Antibody recognition of ribosomal protein uL29

The target was uL29, a small helical protein of the large ribosomal subunit, from Pseudomonadota. The binder was an antibody Fv.

Target sequence: MKAKELRTKSPETLQEQLEGLLREQFNLRMQRGVGQLTRPSLMRAVRREIARIKTVMTELQAGAKS

Starting Fv: VH: QVQLVQSGAEVKKPGSSVKVSCKASGGSLINKLVSWVRQAPGQGLEWMGWIIPKYDLTNYAQKFQGRVIITADESSNTAYMELNSLKSEDTAVYYCAKDEYDGGSGLSGYSDYIFVIWGQGTMVTVSS VL: DIVLTQTPLSLPVSLGDQASISCRSSQSLLLGNGDNNLHWYLQKPGQSPKLLIYKASNRVSGVPDRFSGSGSGTDFTLKISRVEAEDLGVYFCSQDQGDDGLTFGAGTKLELK

Predicted structure:
Amino acid sequence: MKAKELRTKSPETLQEQLEGLLREQFNLRMQRGVGQLTRPSLMRAVRREIARIKTVMTELQAGAKS
Amino acid sequence: QVQLVQSGAEVKKPGSSVKVSCKASGGSLINKLVSWVRQAPGQGLEWMGWIIPKYDLTNYAQKFQGRVIITADESSNTAYMELNSLKSEDTAVYYCAKDEYDGGSGLSGYSDYIFVIWGQGTMVTVSS
Amino acid sequence: DIVLTQTPLSLPVSLGDQASISCRSSQSLLLGNGDNNLHWYLQKPGQSPKLLIYKASNRVSGVPDRFSGSGSGTDFTLKISRVEAEDLGVYFCSQDQGDDGLTFGAGTKLELK
């Protein structure tokens, strides 16, 4: 499903997406640190997506080596 | 003048699935947070999940994890909610709702604007 | 999980009465910036819910000034200074501060005596 879609993307596209989400995660952490994050579910959703992208990138790297 | 128009009422058998659509007019859904909320007859409101299409991010209520899939299609300006393995307890009116956020401040901005416009509701009846 | 408890569940009134509805949260909804993450909706018979008050006390544009919200932390109140026929329906409080997204109170039905 979502991981399946990610597997169709180039390593460069996945890296750009990962970096964008890491910037958003940092911004959300700063908002939380000053008590302004009203929707903590955003943080959880971003964490899940970052983890998924990293997993797919690792799978693609492992497949290419075998 | 953004409006949300939902698909028509459905009658379903237990064990089947339903996919309800929510089409926006007068503005794009891509930058919005779209929630799905249901209401069983004579009962209160129950949140099911949300999607932020711009970031392809979803979050589902624990009760619906594994049974609900929320998607959006930018080209048709439509959000969808699919509920699988239906039971009689899933008989309810299903609503979509969106915020007024325009997408200008990244993900942190979705915390600041909770002005919800609601669709008209879709009755889903699950019976034998 | 954050539980919102509304009282009363039914509130019979005469037109022109003042009405007061309580919402109590199992956890504080007060944020570090001073906002309270608590919202009020009205659902009229046969209609979708409509947002009335956001962040405890802010009226949505177009909502009459006879509606006011107050409270902080765990205790919140919605007041209607003079009930009109168009105000009848079910009032819900809601919050989205919890880790699992939105929850709603059970509702308070404002109805004629």

The site comprised two helical stretches, Gln17 to Val34 and Pro40 to Glu49, the loop between them, and the N-terminal Met1. Antibody residues are marked heavy-chain or light-chain and numbered sequentially along each chain; unmarked residues belong to the target. All structures and outcomes described here were computed, not measured.

1. The first variant was heavy-chain Ile114→Pro/light-chain Asp96→Glu. The isoleucine had no steady target contact, while the aspartate formed a salt bridge with Arg39. The variant outperformed the starting design in silico and became the current lead. The glutamate kept the bridge, the proline grazed Arg39, and heavy-chain Asp99 gained its own bridge to that arginine. Better charge pairing may explain the gain, though neither change was tested alone.

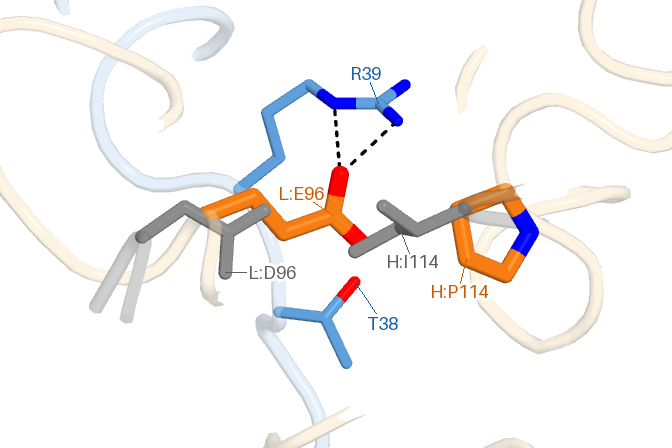
Light-chain Asp96→Glu/heavy-chain Ile114→Pro near Thr38 and Arg39, with old side chains gray, new ones orange and target residues blue. Dashes in these pictures mark polar contacts in a single prediction; a bond that most other predictions lack is treated as absent in the text.

2. Next came heavy-chain Leu107→Gln/heavy-chain Ser111→Arg/light-chain Asn33→Asp. The leucine lay against Glu24 and hydrogen-bonded to it through its backbone, the serine backbone bonded to Thr38, and the asparagine met Gly35 and Gln36. The combination was predicted to weaken binding. Neither new heavy-chain residue held a steady contact, and the aspartate exchanged a backbone bond with Gly35 for a hydrogen bond to Gln36. The lost heavy-chain contacts were a plausible cause.

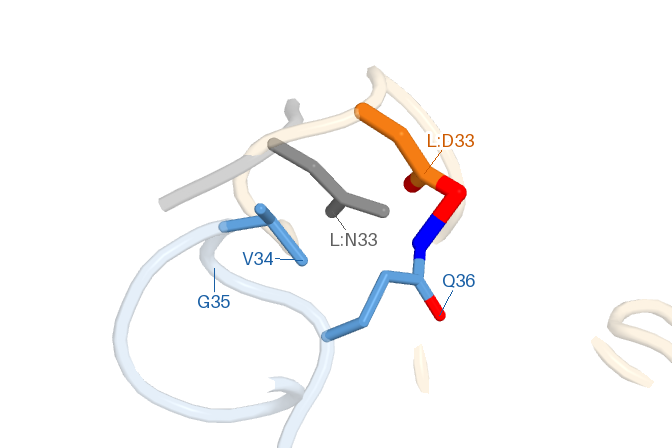
Light-chain Asn33→Asp beside Val34, Gly35 and Gln36.

3. Heavy-chain Tyr55→Arg/Asn59→Gly/Asp99→Trp replaced a tyrosine contacting Gly20, Leu21 and Glu24, an asparagine skimming Ser41, and an aspartate paired with Arg39. This variant underperformed badly in silico. The new arginine formed a salt bridge with Glu24, but the glycine made no steady contact, the tryptophan only brushed Arg39, and the pose shifted. The new ion pair apparently could not offset these losses.

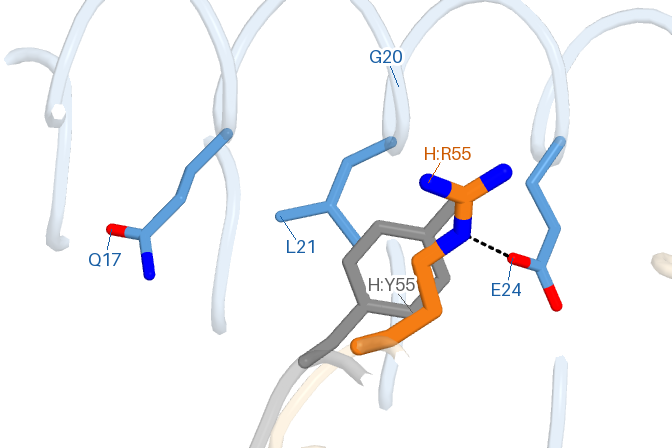
Heavy-chain Tyr55→Arg with Gln17, Gly20, Leu21 and Glu24.

4. In heavy-chain Asp56→Gly/light-chain Gly32→Ser, the original aspartate had a backbone bond with Met1 but sat near the like-charged Glu5, and the original glycine grazed Gly35. Predicted binding was essentially unchanged. The Met1 bond survived, while light-chain Asn33 lost its backbone bond to Gly35. Any relief of repulsion was probably small or cancelled out.

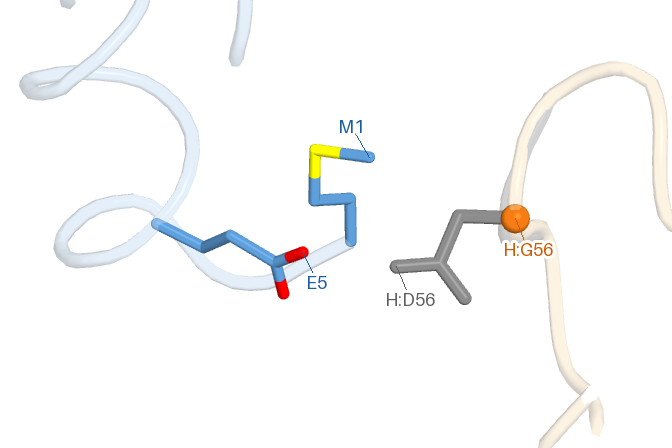
Heavy-chain Asp56→Gly near Met1 and Glu5.

5. Heavy-chain Leu57→Ile altered a side chain resting against Ala45, Val46 and Glu49. The change was predicted to strengthen binding, and this variant became the current lead. Isoleucine itself retained only Glu49, but heavy-chain Ile52, Ser108 and Phe115 gained contacts with Leu42, Asn27 and Arg39, respectively. Branching nearer the backbone may have let the surrounding loops settle more closely.

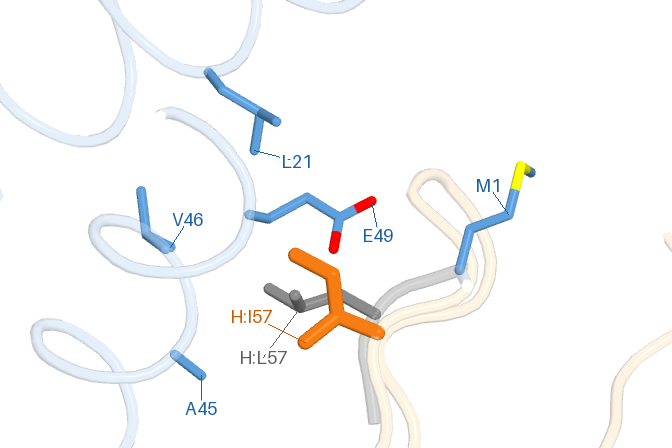
Heavy-chain Leu57→Ile among Leu21, Ala45, Val46 and Glu49.

6. Heavy-chain Leu107→Gly/light-chain Gln97→Met/light-chain Gly98→Asn combined three changes. The leucine contacted Glu24 and Leu42, whereas the light-chain pair lightly touched Thr38, Pro40 and Ser41. Predicted binding weakened sharply. The new glycine had no steady contact, the light-chain replacements remained marginal, and hydrogen bonds to Glu24 and Gly35 disappeared elsewhere. Removing the leucine's nonpolar bulk was the likeliest cause, although it was not isolated.

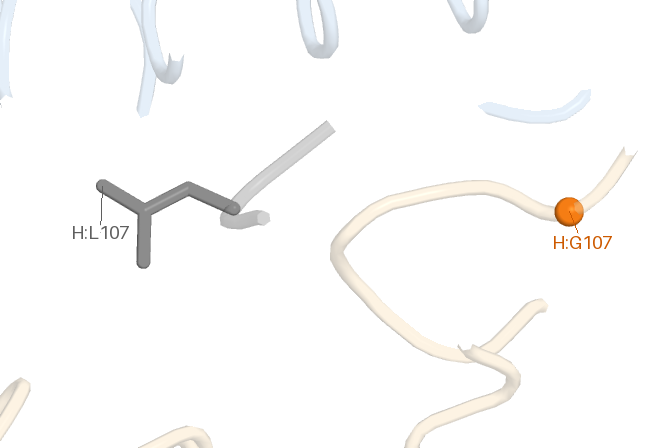
Heavy-chain Leu107→Gly, with the old binder laid onto the new pose and no target residue close enough to draw.

7. Light-chain Asn33→Ser shortened a residue that lay along Gly35 and Gln36, bonded backbone to backbone with the former. The variant performed on a par with the current lead in silico and was not kept. Serine preserved those contacts and added hydrogen bonds to both residues. Such bonds may yield little when they merely replace bonds to water.

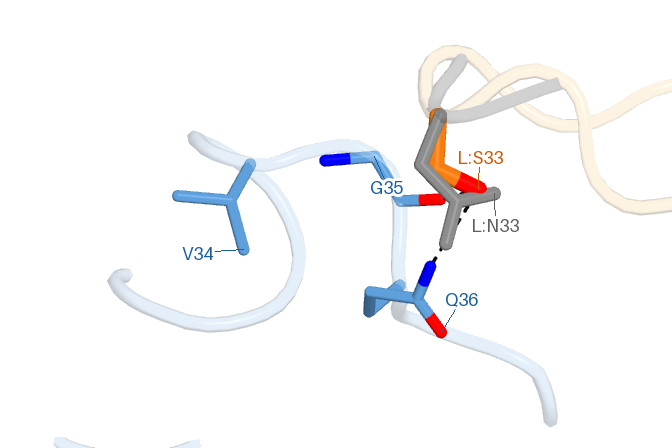
Light-chain Asn33→Ser beside Val34, Gly35 and Gln36.

8. Heavy-chain Gly109→Ala added a methyl group where the backbone hydrogen-bonded to Gln31. The change made no clear difference to predicted binding. That bond vanished, as did the contacts of heavy-chain Leu33 and Phe115 with Arg39, suggesting that none was essential.

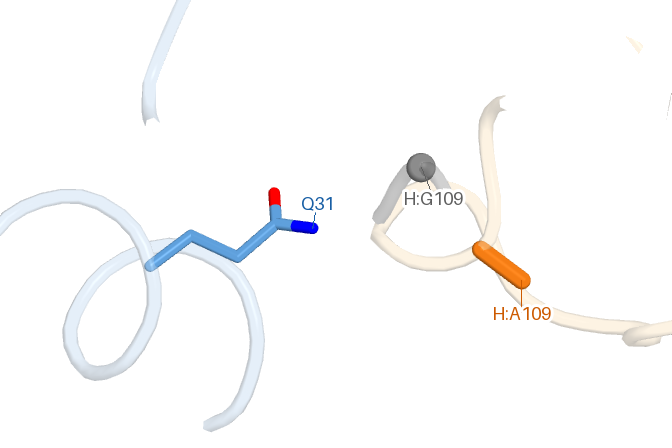
Heavy-chain Gly109→Ala near Gln31.

9. Heavy-chain Ile57→Trp enlarged the residue lying against Glu49. The variant underperformed the current lead by a wide margin in silico. Tryptophan reached Leu21, Ala45 and Val46 and hydrogen-bonded to Glu49, yet heavy-chain Ile52 and Leu107 lost Leu42, and heavy-chain Ser108 lost Asn27. The bulky ring seemingly made its own contacts at its neighbors' expense.

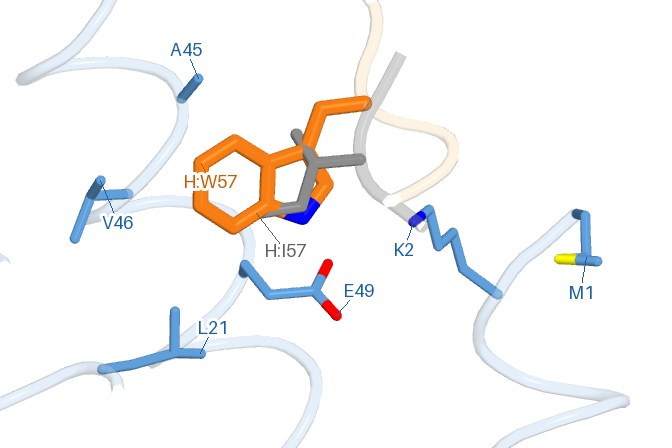
Heavy-chain Ile57→Trp among Leu21, Ala45, Val46 and Glu49.

10. Heavy-chain Ser108→Asn concerned a residue nestled against Asn27 and Gln31. Predicted binding stayed level, and the serine was retained. Asparagine hydrogen-bonded to Thr38 and, through its backbone, to Gln31, while heavy-chain Tyr55 lost its bond to Glu24. These gains and losses may have balanced.

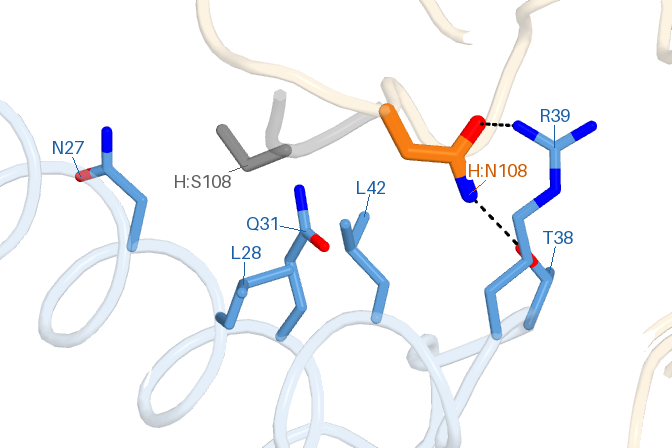
Heavy-chain Ser108→Asn near Asn27, Gln31 and Thr38.

11. Heavy-chain Ser108→Asp/light-chain Gly32→Glu/light-chain Asp99→Glu changed that same serine, a glycine grazing Gly35, and an aspartate at the fringe of Ser41 and Arg44. Together they were predicted to weaken binding. The new aspartate only skimmed Gln31, light-chain Glu32 stayed marginal, and light-chain Glu99 met Pro40. The backbone bond from light-chain Asn33 to Gly35 was also lost. The added charges found no positive partner, which may have made them costly.

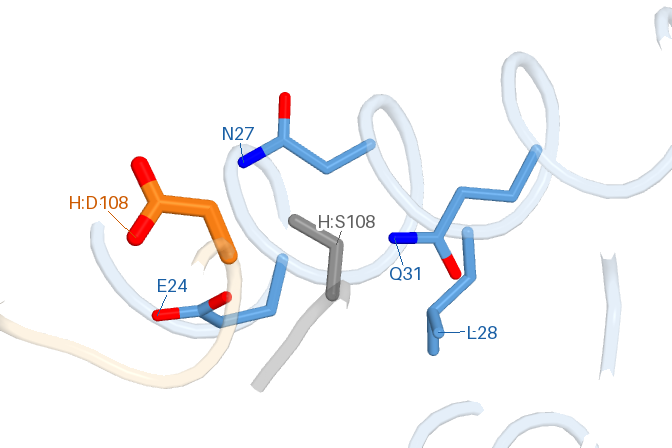
Heavy-chain Ser108→Asp with Glu24, Asn27, Leu28 and Gln31.

12. Heavy-chain Leu107→Asp put a carboxylate in place of the side chain touching Glu24 and Leu42. It underperformed in silico. Aspartate held no steady contact, and even the backbone bond to Glu24 was lost. This single change supported a role for the leucine, since a short acid should suit neither a nonpolar neighbor nor another acid.

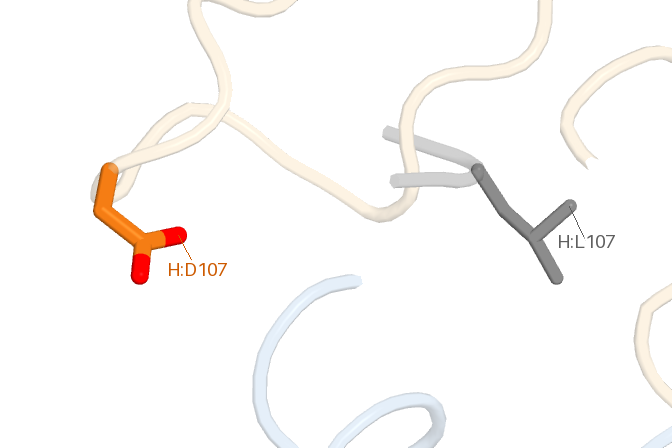
Heavy-chain Leu107→Asp, with the old binder laid onto the new pose and no target residue near enough to show.

13. Heavy-chain Asp99→Val/light-chain Glu96→Asp altered both acids paired with Arg39. The variant was predicted to weaken binding greatly. The light-chain aspartate kept its salt bridge, but valine only brushed the arginine, and heavy-chain Phe115 lost contact with it. As in variant 3, a large decline accompanied loss of the heavy-chain acid, implicating its bridge, although other changes were present both times.

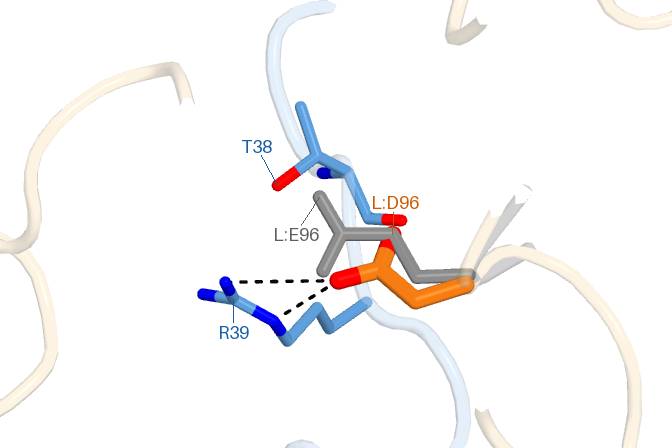
Light-chain Glu96→Asp near Thr38 and Arg39.

14. Heavy-chain Asp56→Tyr/heavy-chain Ile57→Tyr/light-chain Leu31→Val replaced residues contacting Met1, contacting Glu49, and grazing the loop around Thr38, respectively. In silico, the result underperformed severely. The first tyrosine retained Met1, the second spread across Leu21, Val46 and Glu49, and valine met Thr38. However, heavy-chain Leu107 again lost Leu42 and heavy-chain Ser108 lost Asn27. The resemblance to variant 9 suggested that heavy-chain position 57 tolerated large rings poorly.

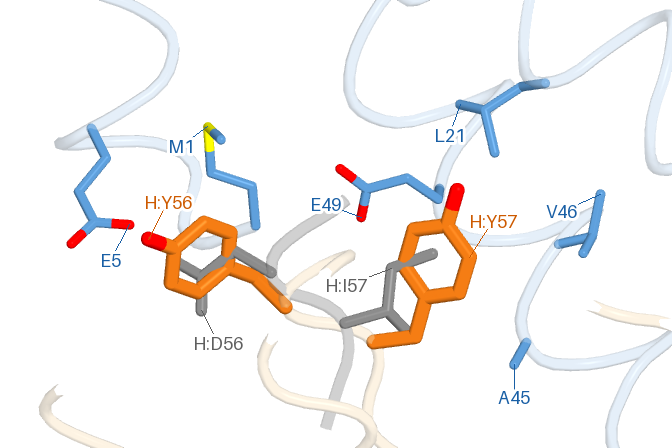
Heavy-chain Ile57→Tyr/Asp56→Tyr with Met1, Leu21, Val46 and Glu49.

15. Heavy-chain Leu107→Tyr/heavy-chain Tyr110→Met/light-chain Gly101→Ser involved the leucine beside Glu24 and Leu42, a tyrosine without steady contact, and a glycine skimming Ser41. These changes were predicted to weaken binding. Serine hydrogen-bonded to Ser41 and methionine brushed Gln31 and Gln36, but the new tyrosine touched the leucine's former partners only lightly. Shape, and not merely nonpolar bulk, seemed to matter at that position.

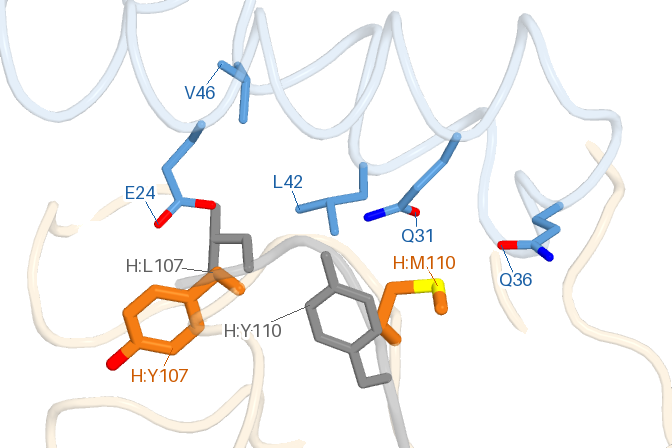
Heavy-chain Leu107→Tyr/Tyr110→Met with Glu24, Gln31, Gln36 and Leu42.

16. Heavy-chain Ile52→Val/Asp56→Ser/Tyr113→Ile changed an isoleucine against Leu42, the aspartate near Met1 and Glu5, and a tyrosine with no steady contact. The variant outperformed the current lead in silico and replaced it. Valine only grazed Leu42, the new isoleucine made no steady contact, and serine retained Met1 without repelling Glu5. Heavy-chain Tyr110 gained Gln36 and Thr38, while heavy-chain Tyr55 lost Glu24. Charge relief may have helped, but variant 4 had removed the same charge without benefit, so the contacts left the cause unsettled.

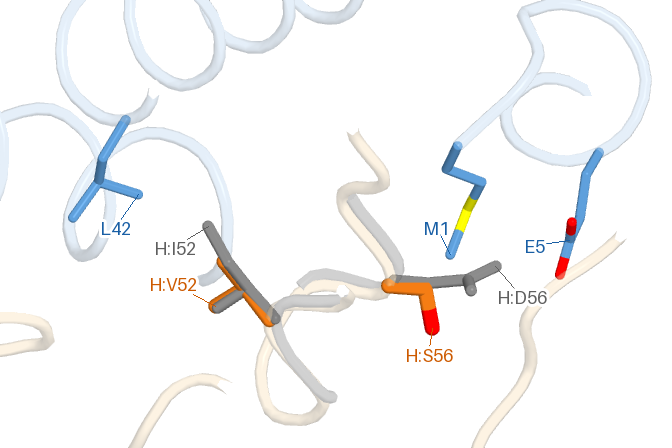
Heavy-chain Asp56→Ser/Ile52→Val with Met1, Glu5 and Leu42.

Variant 16, which also carried the changes of variants 1 and 5, was the best design. It far outperformed the starting Fv in silico, and its interface was predicted with confidence.

Final Fv: VH: QVQLVQSGAEVKKPGSSVKVSCKASGGSLINKLVSWVRQAPGQGLEWMGWIVPKYSITNYAQKFQGRVIITADESSNTAYMELNSLKSEDTAVYYCAKDEYDGGSGLSGYSDIPFVIWGQGTMVTVSS VL: DIVLTQTPLSLPVSLGDQASISCRSSQSLLLGNGDNNLHWYLQKPGQSPKLLIYKASNRVSGVPDRFSGSGSGTDFTLKISRVEAEDLGVYFCSQEQGDDGLTFGAGTKLELK

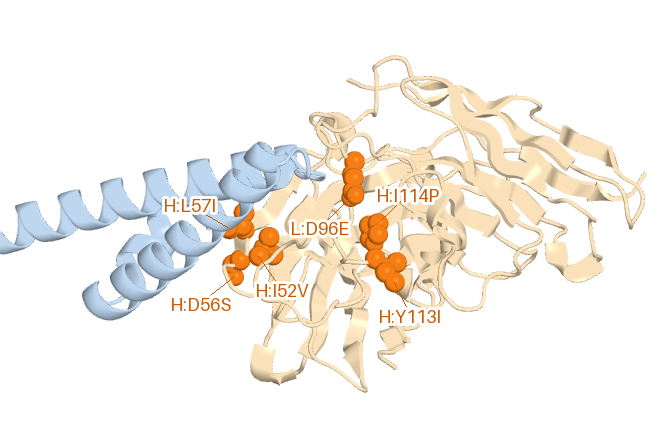
The final complex, with the target pale blue, the binder pale orange and side chains differing from the start as orange spheres.

The predictions favored surrounding Arg39 with acids, at heavy-chain position 99 and light-chain position 96, with heavy-chain Leu33 and Phe115 alongside. On the helices they favored medium-sized aliphatic side chains: heavy-chain Leu107 against Glu24 and Leu42, and heavy-chain Ile57 against Ala45, Val46 and Glu49. Heavy-chain Trp50 and Tyr55 supplied aromatic surface near Leu42 and Leu21, respectively, and light-chain Asp99 paired with Arg44. Small neutral polar residues suited heavy-chain positions 56 and 108 and light-chain position 33, where extra hydrogen bonds brought no clear gain.

The predictions argued against large rings at heavy-chain position 57 and, with less certainty because changes often came together, against replacing heavy-chain Leu107 or Asp99 or adding unpaired acids. They favored preserving the fit of neighboring loops over enlarging the contacts of any one side chain.